# Side-chain swaps in a minibinder against a PAC2 family protein

The starting design was a helical minibinder of 85 residues, modelled against a PAC2 family protein from a Chloroflexota bacterium.

Target sequence: MTESEILRRLEDVGTLHKPLLVASFVRKNGINTTAAAALMHRIRSHDLQPIAQFDPEQFFDFTQSRPQVRNEDGGRVIEFPRNRVHLERATEGGRDALIVSGIEPHLRWRHFSEELTSFARSVDVEAVLILRSFPANVPHTRPVLLRLTTTSEELSGELGLPQLQPSYEGPIDIGEVVASELAASGVAIGGMTVLVPNYLGVVPNPMAVLGVTRTLDRLIGAETPTGQYEEAADNVRAQADEQMQASAEVREAVEAMEEQYESIAGGGGDEDDSGLPSVSDLLEDVERFLSNEGDRPS

Starting design: PSEEEREEFKRRFLEFTREKAQEFLDSFLEAKKFVDPGDHDEFVGRWKKQLGLKKALLYFRFAAYFPEDASLVDEIMREYRKLLH

Residues numbered above 100 are the target's, and all swaps were in the binder. The binder's first helix laid F9, F13 and F16 against the target helix carrying F289, with R12 and K20 forming salt bridges to E293 and D285. Its second helix ran from the target's L276–P277 loop across L282 and Y199 to Q243 and V250. From the third, R81 reached E249.

Every structure and outcome here came from computation, and none was measured at the bench. Each design was compared with the parent sequence, meaning the best one up to that point.

## 1. F60→W and R81→F

F60→W with R81→F was predicted to make the binder less potent than the parent sequence, and no reliable pose emerged. F60 had nestled among the target's Y199, A240, Q243 and V250, while R81 had paired with E249. Tryptophan may have been too bulky for that site, but the lost charge clouded the interpretation.

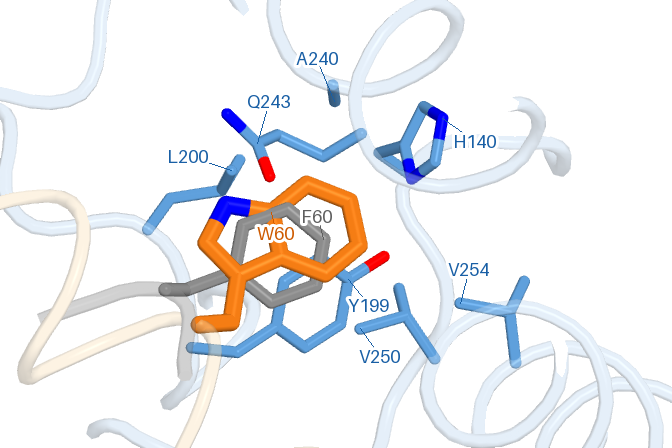
F60→W near the target's Y199, A240, Q243 and V250, with the old side chain gray, the new one orange and target residues blue. The close-ups each come from a single predicted structure, whose polar contacts are dashed; the text counts only contacts that most of the models share.

## 2. F16→V and Y59→L

With F16→V and Y59→L, predicted binding came out weaker, and the complex could not be modelled convincingly. F16 had covered D285, V286 and F289, a span valine would struggle to match. Y59 had lain along Q243, S247 and V250 and hydrogen-bonded to Q243, which leucine's side chain cannot do.

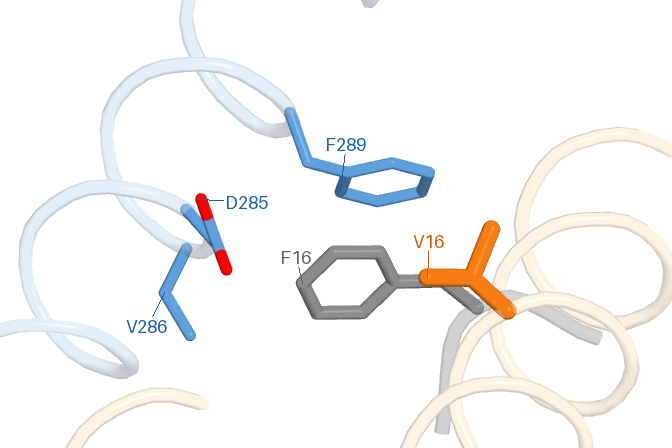
F16→V, overlaid on the parent pose beside the target's D285, V286 and F289.

## 3. R12→V and F13→E

Once R12→V and F13→E were introduced, the computed verdict was impaired binding, with the binder's placement uncertain. Both original residues had leaned on F289, and R12 had also bridged to E293. Trading a positive charge and a ring for valine and an acid probably suited this aromatic, acidic patch poorly.

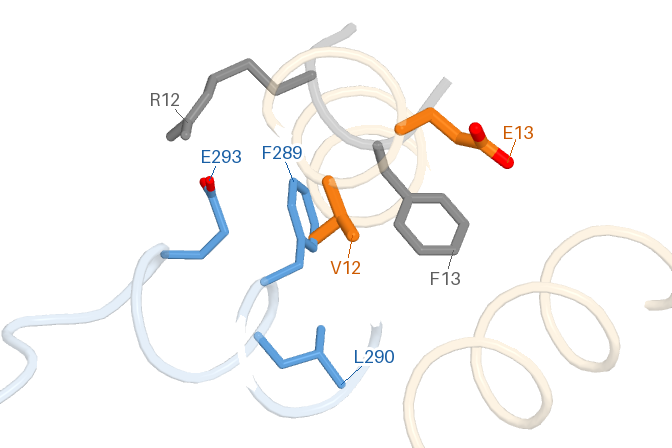
R12→V and F13→E, overlaid on the parent pose near the target's F289, L290 and E293.

## 4. F24→V and F43→L

Next came F24→V and F43→L. They hurt predicted binding and left no trustworthy pose. Both rings had rested on the target's L276, and F24 also on P277. Smaller side chains may have fallen short of that loop or loosened the binder's own packing.

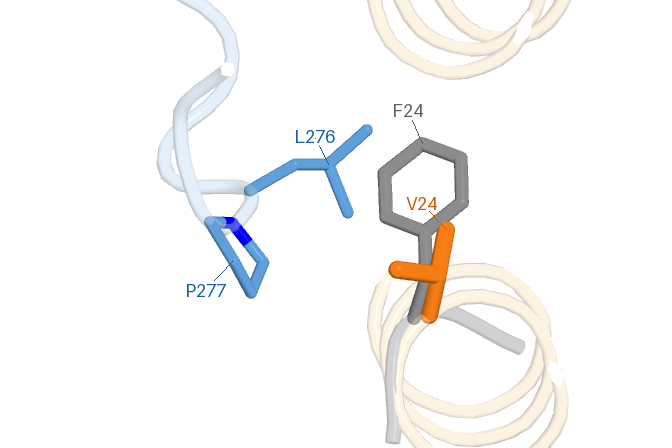
F24→V, overlaid on the parent pose beside the target's L276 and P277.

## 5. A56→N and L58→P

A56→N with L58→P was expected to render the binder less potent, and the model found no dependable way to dock it. A56 had only grazed Y199, V250 and A253, a largely nonpolar spot for an amide. L58 had sat against L282, and proline could have distorted the binder's second helix.

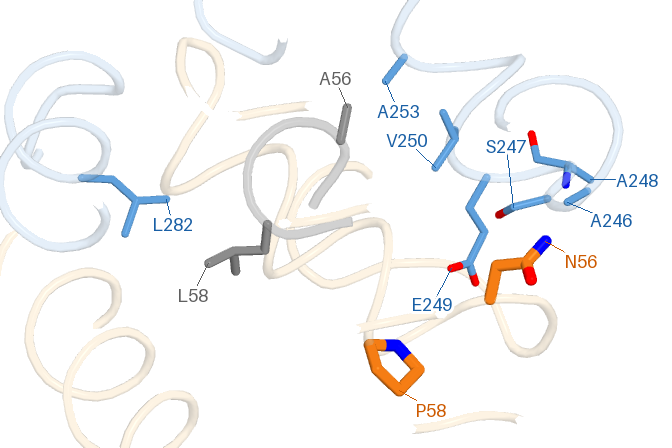
A56→N and L58→P, overlaid on the parent pose near the target's V250, A253 and L282.

## 6. K54→W and Y59→W

With K54→W and Y59→W, predicted binding came out far stronger, and this became the parent sequence. K54 had touched L282 and hydrogen-bonded to the backbone of P277 and S278. W54 kept the P277 bond while laying its ring against P277, V279 and L282. W59 still touched Q243, without tyrosine's hydrogen bond or its packing on S247 and V250.

The loop contacts also rearranged, with the binder's W47 and Q50 engaging P277 as F24 and F43 left L276. Better nonpolar cover from W54 seemed the likelier source of the gain, although neither swap was tested alone.

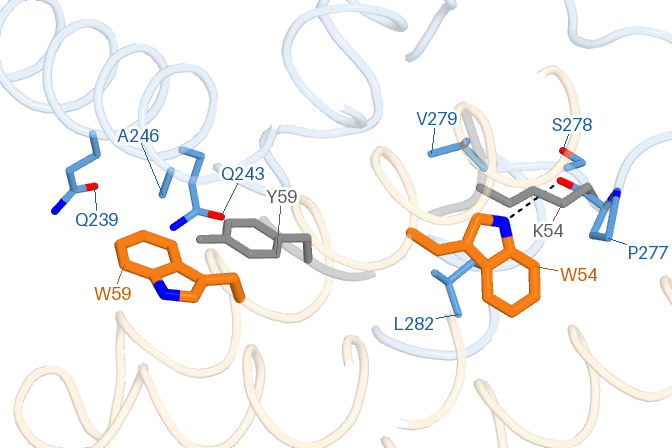
K54→W and Y59→W among the target's Q243, P277, V279 and L282.

## 7. R78→M and R81→T

When R78→M and R81→T went in, the computed verdict was improved binding, and both were carried forward. R78 had made no lasting contact, and M78 merely brushed E249. T81 gave up the salt bridge to E249 and found no steady partner. The contacts did not explain the gain, but that bridge appeared dispensable.

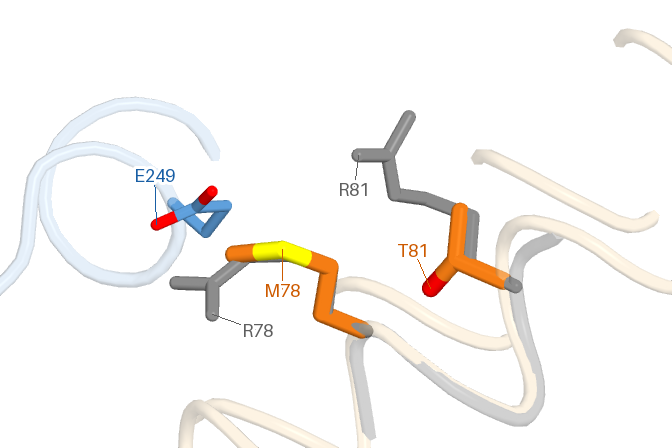
R78→M and R81→T near the target's E249, with the old binder overlaid on the new pose.

## 8. F9→W and K49→Q

The next pair was F9→W and K49→Q. It hurt predicted binding. W9 kept L290 but left F289 and E293 for the target's tail at D295–P297. Q49, where lysine had skimmed Q260, now hydrogen-bonded to E252. The binder's R46 and K55 lost their salt bridges to D273 and E249, and the new contacts apparently did not compensate.

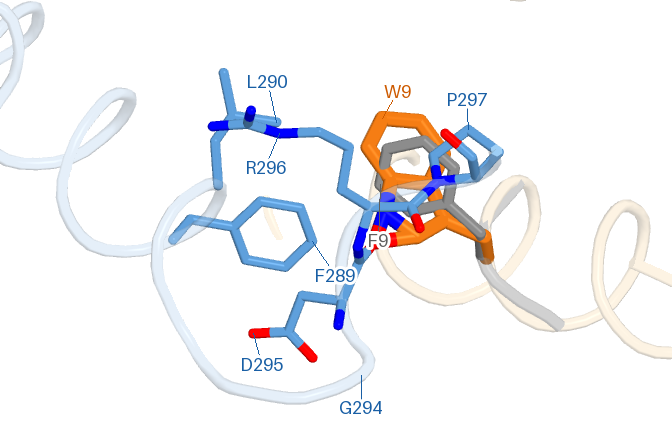
F9→W near the target's F289, L290 and P297, with the old binder overlaid on the new pose.

## 9. A56→V and M78→R

A56→V with M78→R was predicted to make the binder more potent, and this became the parent sequence. Where alanine had hardly reached the target, V56 fitted against Y199, A253, V254 and M257. The restored R78 bridged to E249, while K55 lost its own bridge there. Filling a nonpolar gap was a plausible explanation, though the arginine may have contributed.

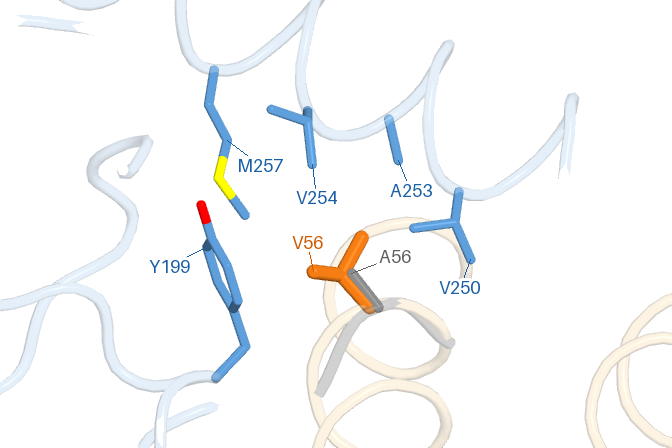
A56→V among the target's Y199, V250, A253, V254 and M257.

## 10. L58→F and R61→Q

With L58→F and R61→Q, predicted binding came out about equal, so the parent sequence stayed. F58 met L282 as leucine had. Q61 kept V286 and exchanged a backbone hydrogen bond to N198 for one to G201, but lost the E287 salt bridge. The pose shifted too, so gains and losses may have cancelled.

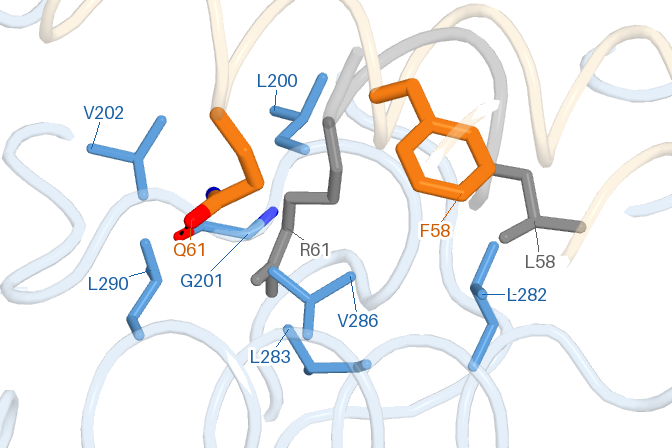
L58→F and R61→Q near the target's G201, L282 and V286.

## 11. L58→A and D74→W

After L58→A and D74→W, the computed verdict was impaired binding. A58 no longer held L282. D74 had hydrogen-bonded to S247 while sitting near the like-charged E249, and W74 instead lay against E249 and hydrogen-bonded to it. Any relief from repulsion seemed outweighed by lost packing, which extended to the binder's K55 and W59.

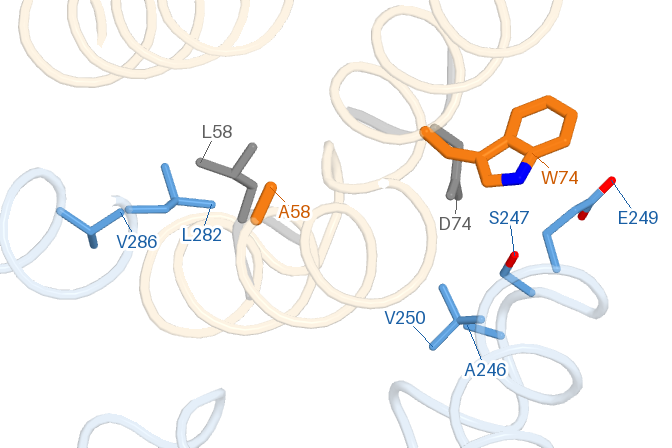
L58→A and D74→W near the target's S247, E249 and L282.

## 12. R46→E and F60→M

Then came R46→E and F60→M. They weakened predicted binding. The charge reversal removed the salt bridge to D273, and the binder's Q50 lost its hydrogen bond to D272. M60 kept Y199 and A240 but exchanged V250 for Q243. Either an acid near that acidic loop or the missing ring could have been responsible.

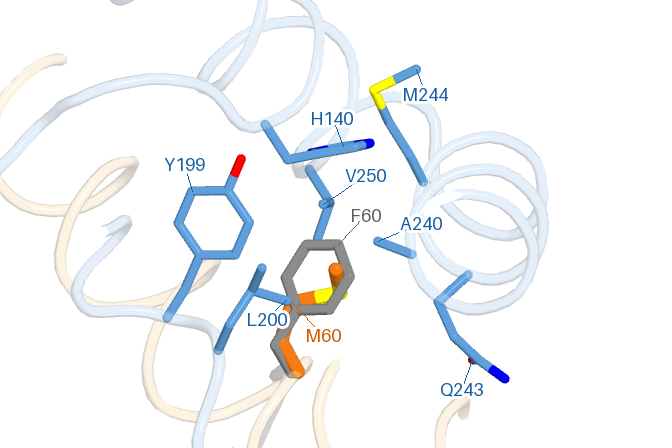
F60→M among the target's Y199, A240, Q243 and V250.

## 13. F16→L and L58→E

F16→L with L58→E was expected to leave the binder far less potent, and no credible pose remained. Leucine offered less surface to D285, V286 and F289 than the ring had, while glutamate put a charge where L58 had met the nonpolar L282. Both changes plausibly eroded the hydrophobic interface.

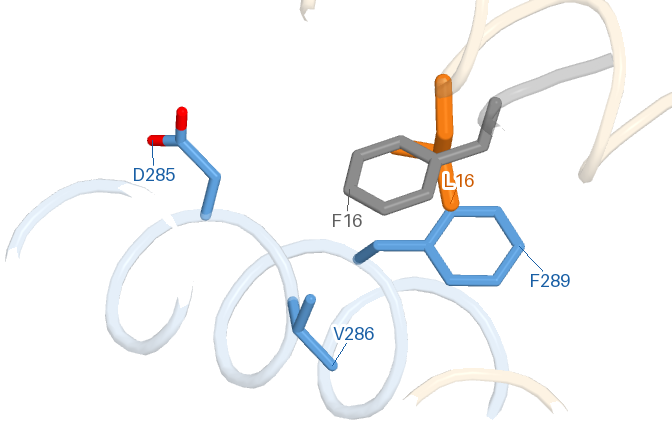
F16→L, overlaid on the parent pose beside the target's D285, V286 and F289.

## 14. L58→G and D74→N

With L58→G and D74→N, predicted binding came out weaker. Glycine lost L282 and is also a poor helix former. N74 removed the like charge near E249 but lost the S247 hydrogen bond, making only glancing contact. As in design 11, shrinking position 58 and changing 74 came together, so their effects could not be separated.

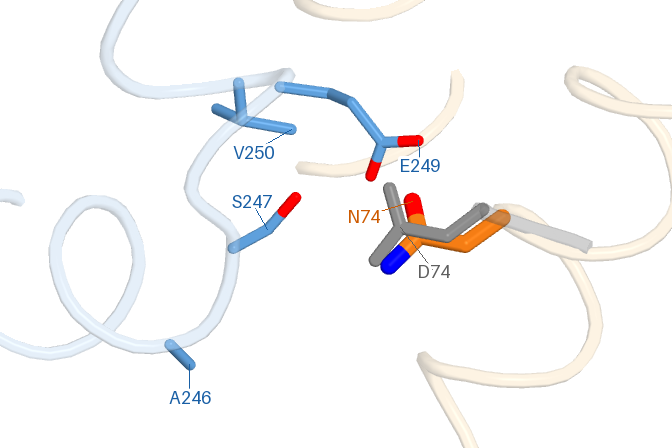
D74→N beside the target's S247, E249 and V250.

## 15. F9→Y and L57→F

When F9→Y and L57→F were introduced, the computed verdict was severely impaired binding. Y9 lost F289 and reached toward P297, much as W9 had. F57 kept leucine's partners, Y199, L282 and L283, and added N198, V279 and V286. However, the binder's L53 and W54 both lost V279, suggesting that the larger ring displaced its neighbours.

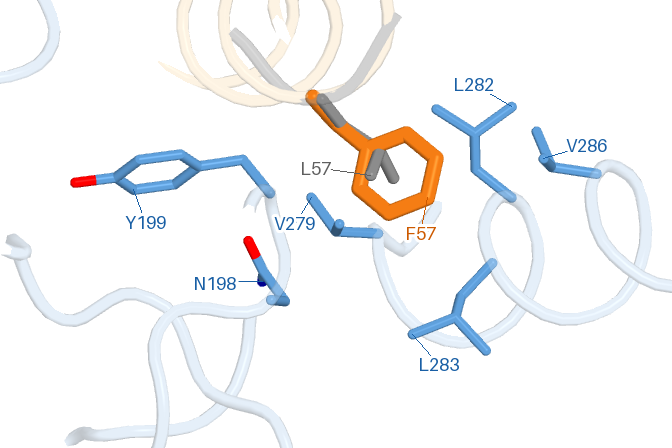
L57→F among the target's Y199, V279, L282, L283 and V286.

## 16. Q50→W and L53→M

The swaps here were Q50→W and L53→M. They left predicted binding essentially unchanged, and the parent sequence was kept. W50 retained L276 and the P277 backbone bond, gaining E271 and V279 but losing the hydrogen bond to D272. M53 kept N137 and M257 while trading V279 for A253. These looked like roughly even exchanges.

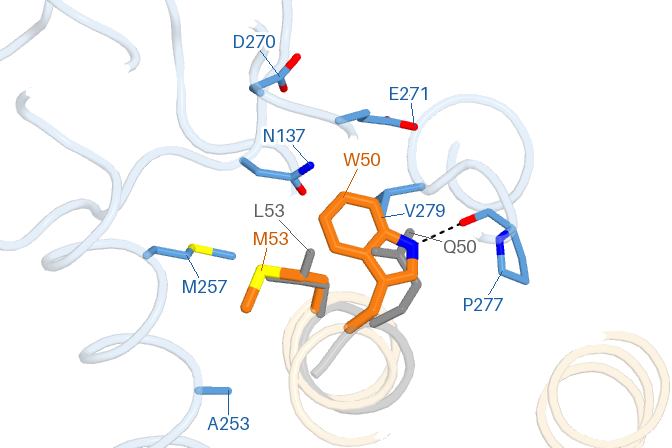
Q50→W and L53→M near the target's N137, M257, P277 and V279.

## What the predictions favored

The best sequence was design 9, carrying K54→W, A56→V, Y59→W and R81→T, with R78 restored. It had a confidently modelled interface and was predicted to bind far better than the start.

Final design: PSEEEREEFKRRFLEFTREKAQEFLDSFLEAKKFVDPGDHDEFVGRWKKQLGLWKVLLWFRFAAYFPEDASLVDEIMREYTKLLH

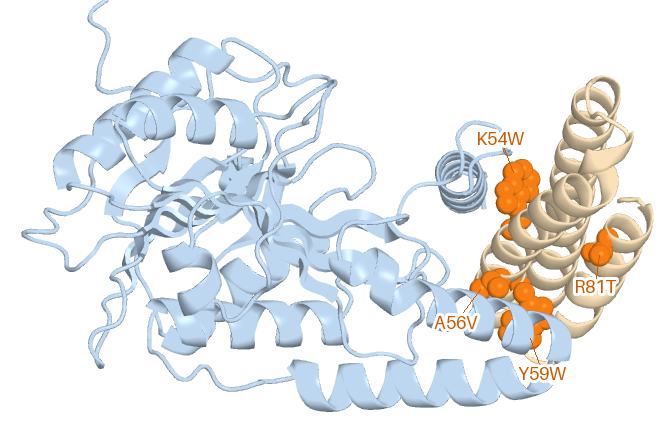
The final complex, with the target pale blue, the binder pale orange and side chains differing from the start as orange spheres.

Because swaps came in pairs, the preferences at single positions remained inferences. The predictions favored a closely fitted nonpolar face on the binder's second helix. That meant tryptophan at 54 against the target's P277, V279 and L282, valine at 56 in the gap by Y199 and V254, and leucine at 57. Position 58 suited leucine or phenylalanine against L282, 59 accepted tryptophan along Q243, and 60 did best as phenylalanine. On the first helix, the predictions favored keeping F9, F13 and F16 around the target's F289.

Positive side chains at 12, 20, 46 and 78 complemented the target's E293, D285, D273 and E249. The salt bridges from 61 and 81 appeared less essential, and positions 50 and 53 tolerated larger or more flexible replacements.

The predictions argued against shrinking F16, F24 or F43, placing acids at 13, 46 or 58, and putting alanine, glycine or proline at 58. Extra bulk at 9, 57 or 60 also went with weaker predicted binding, so a larger side chain was most promising where the target had room for it.